Nanobody swaps on a Legionellales ankyrin repeat protein

Which two proteins are involved? The target is an ankyrin repeat domain-containing protein from Legionellales, possibly one domain of a longer chain: MTLFPKAQRLEILLGQNFSSKTIFHAIAKYPENINNILSLLPEEHWLESFSTQDDAGNTVFHYAAQYPDSFGRILALLSNEQCLEMLKITNNSSSSVLSRVTDDDKNIEMISKRLPLFKIPPKASDRPPLQ
The binder is a nanobody, numbered here simply by position along its chain, and it starts as: QVQLQESGGGLVQAGGSLRLTCALSERIASFLGVGWFRQPPGKEREFVASLTKSGVITHYTDSVKGRFTISRDNAENTLYLQMNSLKTEDTAVYYCAASRLAVKGNPQNYAYWGQGTQVTVSS

Computed backbone of the complex, before any changes:
């Protein structure tokens, strides 16, 4: 990969296979492979790659949501506004990235700190204090 | 404020062609995903075509593949839909739409919409 001209790297790294998957969809659970591929892709193309949807409507984040290290690593590369937009993307089953993360306390805490204006619904077991 | 504005709709005979134009505001022109949707009479809005800002990725719904071409002129901030070999089932209100992100054909992922232009294909 590092021996290819920049334009050829873009076609390979941004391109989709017959299932509309990019390389990032394939490596979503492997945080070190994500870092290695990002070192080859110019930063101005990272957001397009991360938001690309496959045939099921899934972004890399829909797959990475069950892998906290991968999810956190990719999310750390985005601005707070970009994170908010990414978390709202829905797949073909109307499942958002956020909906896949809401039961993972580690990622919920990170999102709450970065996006204080973004309201995450309380879990069913949560109770307000009595007045 | 209008940030996307469609034009170029009209009445056309089956087998004919139309080119739809969507003028993008400067702000919308910086977004990563743009596309066309349509709403046939009495039906829900459905995906037609999308294009990423890089131009690497295009998507078309199956019924328009080979007949419709989405394209973009970055110097004019304009999105196009060239519609060839039109069929009566292509009759609909056509909308351009935009997303900050390079999303696909789910209208829920598009936050910005034009007001629509009517395309009517007569037999």
């Amino acid at each position: 990969m590092t021996l290819f001209p920049k334009a050829q790297r873009l076609e390979i790294l941004l391109g989709q296979n017959f299932s509309s998957k990019t390389i990032f969809h394939a490596i979503a659970k492997y945080p070190e492979n994500i870092n290695n591929i990002l070192s080859l892709l110019p930063e101005e193309h990272w957001l397009e790659s991360f938001s690309t949807q496959d045939d099921a409507g899934n972004t890399v984040f829909h797959y990475a949501a069950q892998y906290p290290d991968s999810f956190g690593r990719i999310l750390a590369l985005l601005s707070n506004e970009q994170c908010l937009e990414m978390l709202k993307i829905t797949n073909n089953s109307s499942s958002s990235v956020l909906s896949r993360v809401t039961d993972d306390d580690k990622n919920i805490e990170m999102i709450s700190k970065r996006l204080p204006l973004f309201k995450i619904p309380p879990k069913a077991s949560d109770r307000p204090p009595l007045q | 404020q209008v940030q996307l504005q469609e034009s170029g709709g009209g009445l056309v005979q089956a087998g004919g062609s139309l080119r739809l134009t969507c003028a993008l505001s400067e702000r919308i022109a910086s977004f990563l995903g743009v596309g066309w949707f349509r709403q046939p009479p009495g039906k829900e809005r459905e995906f037609v075509a999308s294009l990423t800002k890089s131009g690497v990725i295009t998507h078309y719904t199956d019924s328009v593949k080979g007949r419709f071409t989405i394209s973009r002129d970055n110097a004019e901030n304009t999105l196009y839909l060239q519609m060839n070999s039109l069929k009566t089932e292509d009759t609909a209100v056509y909308y351009c739409a935009a997303s900050r992100l390079a999303v696909k054909g789910n209208p829920q992922n598009y936050a910005y919409w034009g007001q629509g232009t009517q395309v009517t294909v007569s037999s």

Where on the target is the site? It is built from helix residues L10, E11, L14, E44, H45, L47, E48, S51, E85, M86 and K88, and loop residues G15, Q16, S20, T52, Q53, D54, D55, I89, T90 and N91. Greasy side chains such as L14, L47 and I89 sit among many acids, with few basic residues nearby.

How is any of this known? Nothing here was tested at the bench: the structures and the effects on binding all come from a model. For the starting binder, the model cannot settle on a trustworthy pose, so its contacts are unknown.

What happens when the first candidate carries L32W/K104A/N109D, one swap in CDR1 and two in CDR3? No reliable contacts can be listed for the old L32, K104 or N109.

Computed binding goes down, and the working design stays as it is. The new pose is no more trustworthy than the old, so the contacts offer no explanation, and the three swaps cannot be told apart.

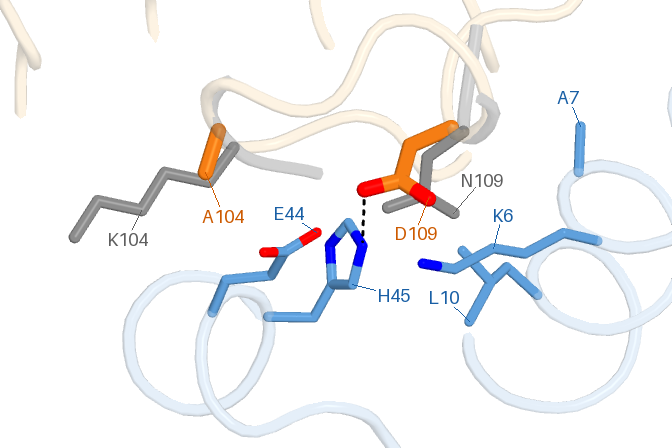
Close-up of N109D and K104A, with the old binder laid onto the new pose, near target residues K6, A7, L10, E44 and H45; the old side chains are gray, the new ones orange and the target blue. Dashes in these pictures mark polar contacts in a single prediction; the discussion ignores those that don't recur across predictions.

What does I57V do, trimming a greasy CDR2 side chain by one carbon? The contacts of I57 are also unresolved.

The swap is predicted to be neutral, and it is not carried forward. V57 has no dependable pose either. One plausible reason is that the two side chains are so alike: both are branched, greasy and unable to hydrogen bond.

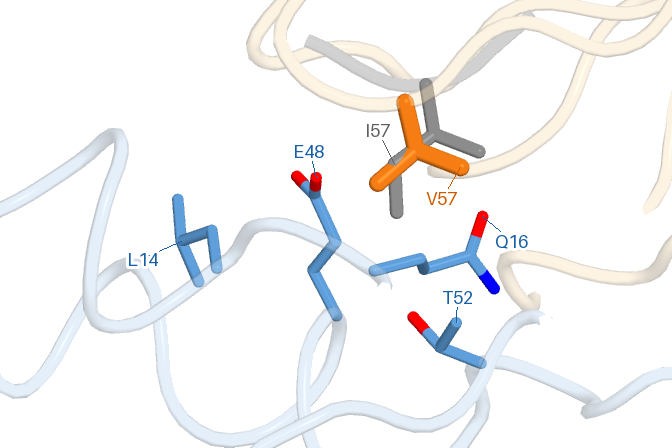
Close-up of I57V with target residues L14, Q16, E48 and T52.

Does N106K in CDR3 help, replacing a neutral amide with a long, positively charged side chain? What N106 touches is not yet clear.

By the model, this candidate is less likely to bind, so N106 stays. The pose remains uncertain, and nothing in the contacts accounts for the drop.

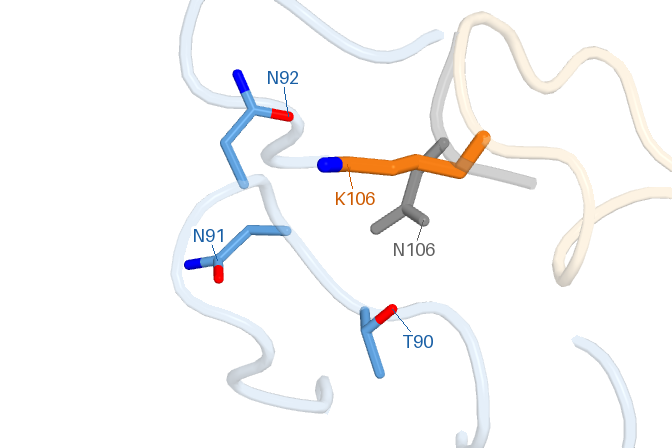
Close-up of N106K with target residues T90, N91 and N92.

And N109I, which puts a greasy side chain where CDR3 has a polar one? Again, N109 has no contacts that can be trusted at this stage.

Predicted affinity falls, and N109 is kept. Isoleucine cannot hydrogen bond through its side chain as asparagine can, which may matter, but without a dependable pose this is only a guess.

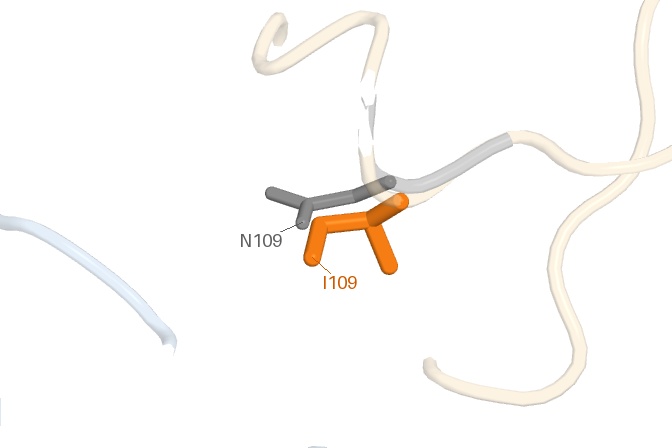
Close-up of N109I, with the old binder laid onto the new pose and no target residue close enough to be drawn.

What if position 57 becomes polar instead, with I57N? The old isoleucine still has no contacts that can be relied on.

Predicted binding is far stronger, and N57 joins the working design. The model now settles on a confident pose, in which the N57 side chain hydrogen-bonds to the backbone of the target's L14 and rests against Q16. The likely reason is polarity: asparagine can make that bond, while isoleucine and valine cannot.

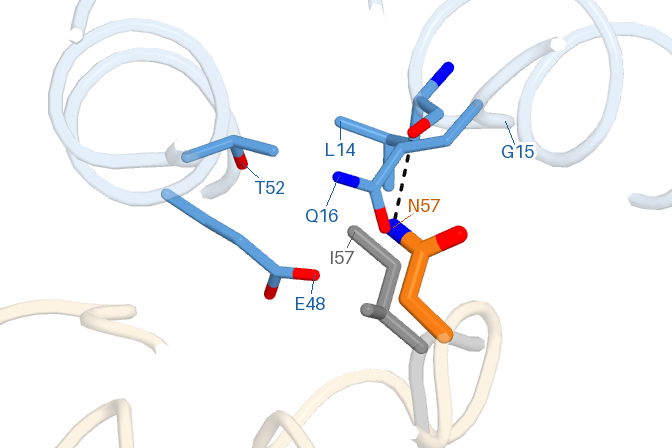
Close-up of I57N with target residues L14, G15, Q16, E48 and T52.

With a pose in hand, what does K104G cost? K104, in CDR3, hydrogen-bonds to the target's S20, forms a salt bridge with D55 and lies against Q53, while its backbone also hydrogen-bonds to Q53.

The model sees almost no change, and K104 stays. G104 keeps only the backbone hydrogen bond to Q53. The model therefore seems to give the lysine side chain little weight, despite its well-matched charge.

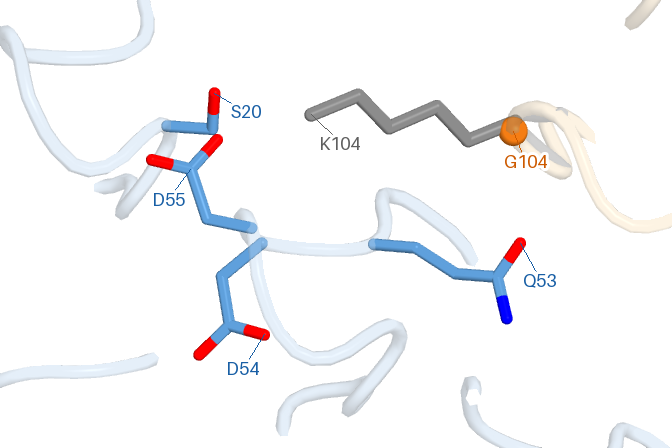
Close-up of K104G with target residues S20, Q53, D54 and D55.

How does F31I fare in CDR1, where an aromatic ring gives way to a smaller greasy side chain? F31 has no steady contact with the target.

It is predicted to be neutral, and the working design does not change. I31 makes no steady contact either, in keeping with a position away from the interface. Elsewhere, the binder's N106 picks up a hydrogen bond to the target's T90, with no visible benefit.

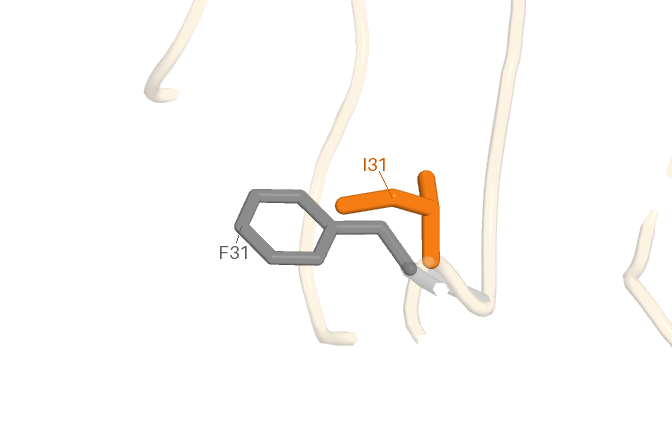
Close-up of F31I, with no target residue close enough to be drawn.

Next door, what does L32H do? L32 packs against L47 and E48 of the target.

Computed binding holds level, and L32 is retained. H32 still packs against L47 but loses E48. The surviving contact with L47 may be why the model is indifferent.

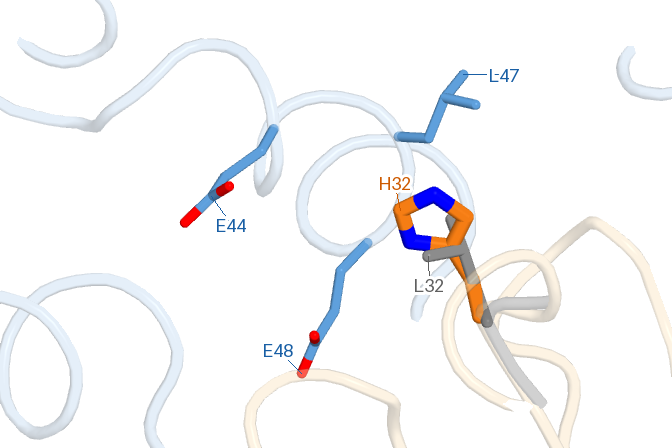
Close-up of L32H with target residues E44, L47 and E48.

Can CDR3 take three swaps at once, R100H/A102Y/V103E? R100 forms salt bridges with the target's E81 and E85, A102 packs on E48 and S51 and makes a backbone hydrogen bond to S51, and V103 packs on Q53 and I89.

This candidate is less likely to bind, by the model, and is set aside. H100 has no steady contact, Y102 only grazes S51, and E103 does little more with Q53. The binder's L101 also loses its packing on L47, S51 and M86. Charge is a plausible culprit, since a basic partner for the target's acids is lost and a new acid arrives, but the swaps are not separated.

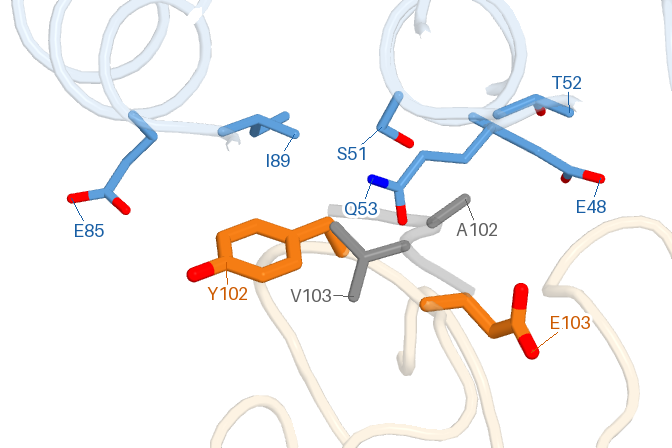
Close-up of A102Y and V103E with target residues E48, S51, T52, Q53, E85 and I89.

What follows from T52D in CDR2? The binder's T52 hydrogen-bonds to the target's E48 and packs against it.

Predicted affinity falls sharply, and T52 remains. The confident pose disappears with it. Two negative charges, D52 and E48, would probably repel each other here.

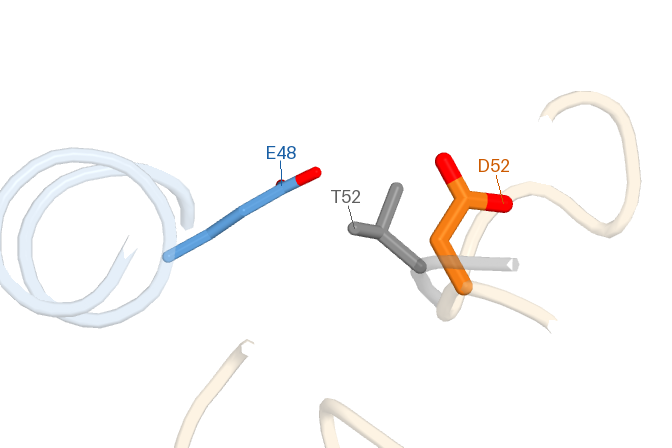
Close-up of T52D with target residue E48.

What if the same position takes a large aromatic ring, T52Y? The threonine being replaced has the same bond and packing with E48.

Predicted binding is stronger, and Y52 enters the working design. The hydrogen bond to E48 is gone, but Y52 packs on both E48 and the target's own T52, and the binder's N106 gains a hydrogen bond to T90. The ring's larger surface probably makes up for the lost bond.

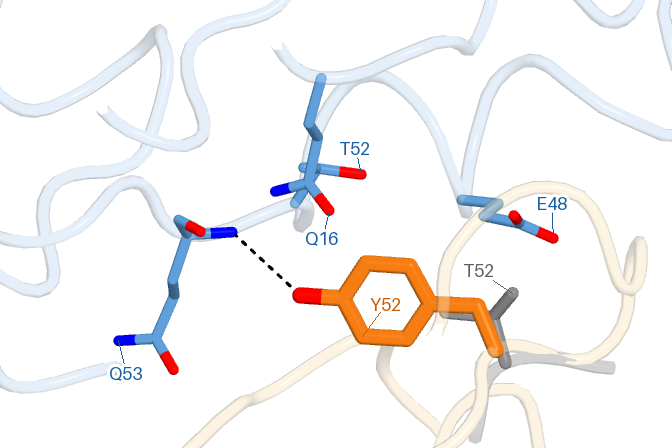
Close-up of T52Y with target residues Q16, E48, T52 and Q53.

How does Y52S/S54Y/A102H compare? Y52 packs on E48 and T52 of the target; S54 hydrogen-bonds to E48 through both backbone and side chain; A102 packs on E48 and S51 and makes its backbone bond to S51.

Computed binding goes down by a wide margin, so all three residues stay. No trustworthy pose is left. All three old residues sit close to E48, and changing their sizes together may spoil the fit, though no single swap can be blamed.

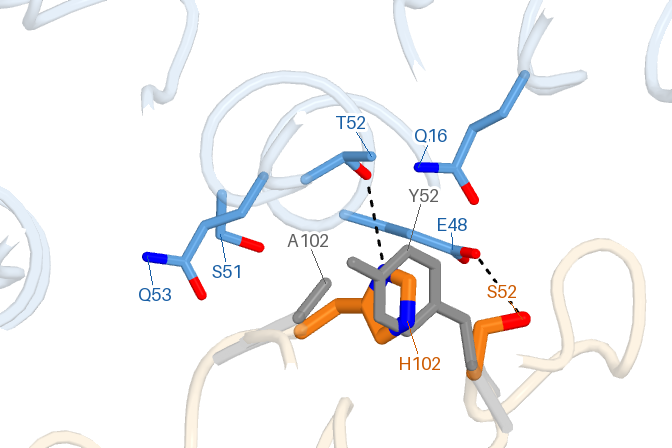
Close-up of A102H and Y52S with target residues Q16, E48, S51, T52 and Q53.

Does K53T/N57G/L101F do any better? K53 only brushes E48. The N57 side chain hydrogen-bonds to the backbone of L14 and Q16 and packs on Q16. L101 packs on L47, S51, E85 and I89.

The combination is predicted to be strongly deleterious, and the working design stands. F101 actually reaches more of the target, adding F61, Q82 and M86, and R100 gains bonds with E81 and E85. But T53 and G57 have no steady contact, Y52 loses its packing, and S54 loses its backbone bond to E48. Glycine has no side chain to replace the bonds of N57, a likely part of the loss, though the trial does not isolate it.

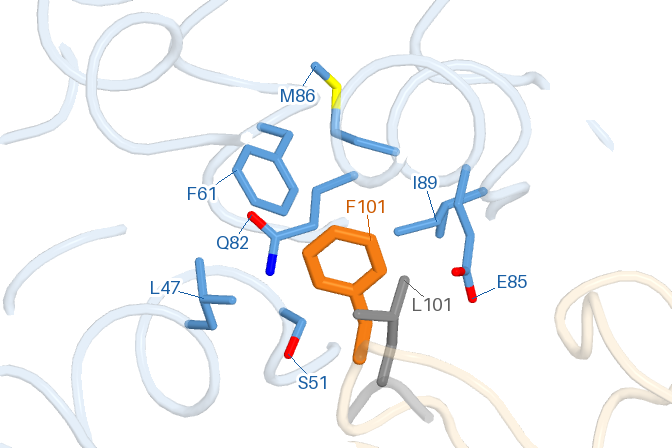
Close-up of L101F with target residues L47, S51, F61, Q82, E85, M86 and I89.

And K53Y/S54G/L101T? The old residues are K53, barely in reach of E48; S54, doubly bonded to E48; and L101, packed among L47, S51, E85 and I89.

Predicted binding is much weaker, and none of the three is kept. The confident pose is lost again. Threonine is smaller and less greasy than leucine, and glycine lacks the serine's hydroxyl, so either could contribute; the result cannot say which.

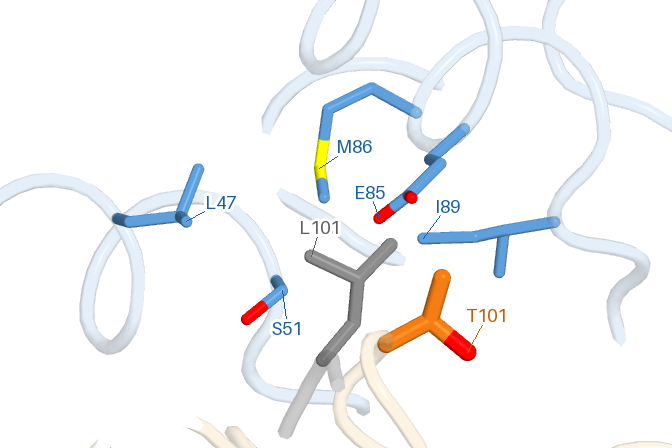
Close-up of L101T with target residues L47, S51, E85, M86 and I89.

Does F31I look different now that Y52 is in place? F31 still has no steady contact with the target.

This time the swap is predicted to be deleterious, and F31 stays. I31 touches nothing steadily, while the binder's H59 gains packing on Q16. These contacts do not explain the fall, nor why the same swap was neutral before.

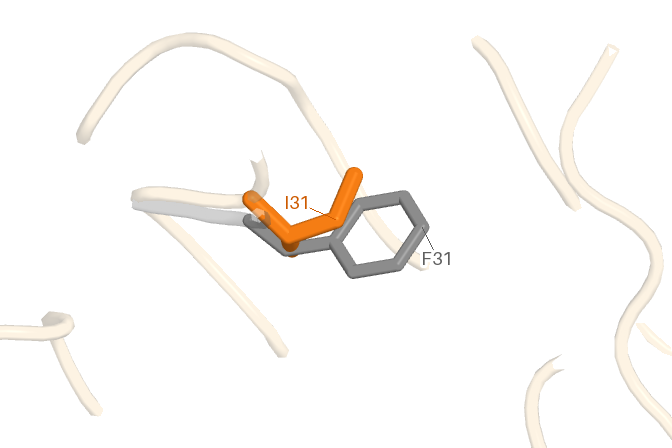
Close-up of F31I, with no target residue close enough to be drawn.

What about V34A/K53R/Y110W, spread over all three CDRs? V34 and Y110 have no steady contact with the target, and K53 barely meets E48.

By the model, this candidate is more likely to bind, and all three swaps are carried forward. The R53 side chain now hydrogen-bonds to the backbone of E44, while A34 and W110 still touch nothing steadily, and N106 loses its bond to T90. Arginine offers more hydrogen-bonding groups than lysine, which may help, but the gain belongs to the set.

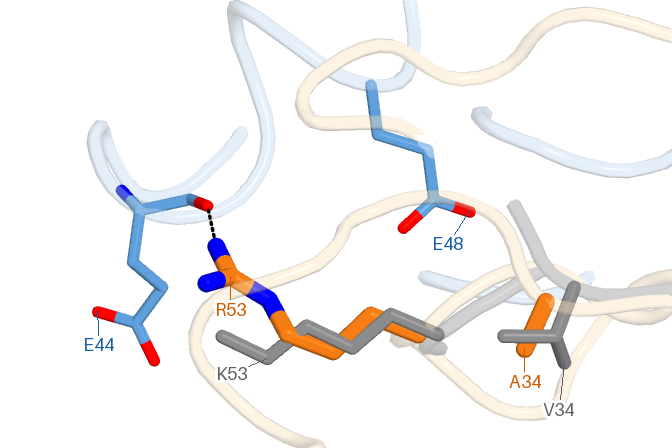
Close-up of K53R and V34A with target residues E44 and E48.

Finally, what does T58I do in CDR2? T58 has no steady contact with the target.

Predicted affinity falls, and T58 is kept. I58 makes no steady contact either, so the interface gives no reason for the drop.

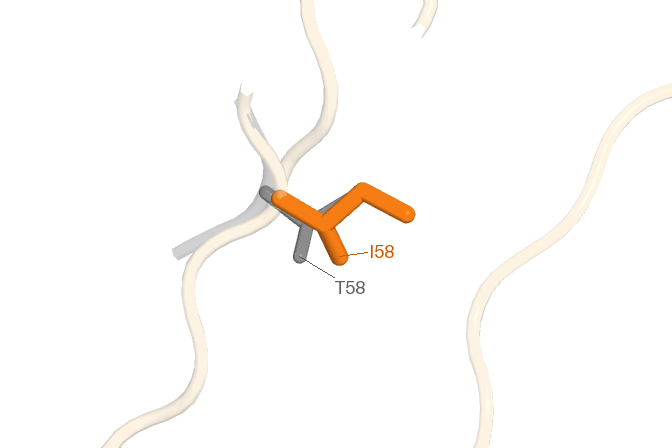
Close-up of T58I, with no target residue close enough to be drawn.

Which design comes out best? It is the working design carrying A34, Y52, R53, N57 and W110, with predicted binding far stronger than the start: QVQLQESGGGLVQAGGSLRLTCALSERIASFLGAGWFRQPPGKEREFVASLYRSGVNTHYTDSVKGRFTISRDNAENTLYLQMNSLKTEDTAVYYCAASRLAVKGNPQNWAYWGQGTQVTVSS

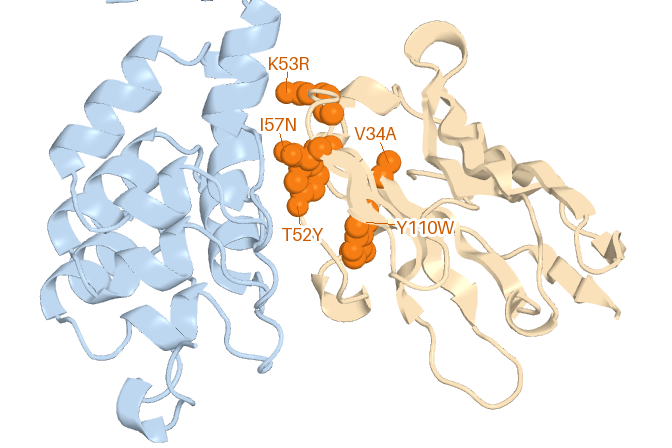
The whole final complex, with the target pale blue, the binder pale orange and the side chains that differ from the start shown as orange spheres.

So what does this target want from a binder? In CDR2, the predictions most clearly favor asparagine at 57, whose side chain bonds to the backbone of L14 and Q16; isoleucine and valine gave no confident pose, and glycine fell within a combination. At 52 they favor a broad aromatic ring against E48 and T52, and disfavor an acid. S54 bonds to E48 and is best left alone, although its replacements were only tried in company. Arginine at 53 looks promising for its bond to E44, with the same caution.

In CDR3, the model favors a greasy leucine at 101, set among L47, S51, E85, M86 and I89, and a small alanine at 102 beside E48 and S51. Every alternative there came in a losing combination, so the preference is tentative. N109, which in the final pose bonds to T90 and packs on I89, is better kept than made isoleucine. K104 suits the acid D55, yet glycine in its place costs almost nothing.

What should be avoided? Chiefly, new negative charge facing this acidic surface: clearly at 52, and possibly at 103. Residues that touch nothing also deserve care, since T58I lowers predicted binding and F31I does so in one background, for reasons the contacts do not show.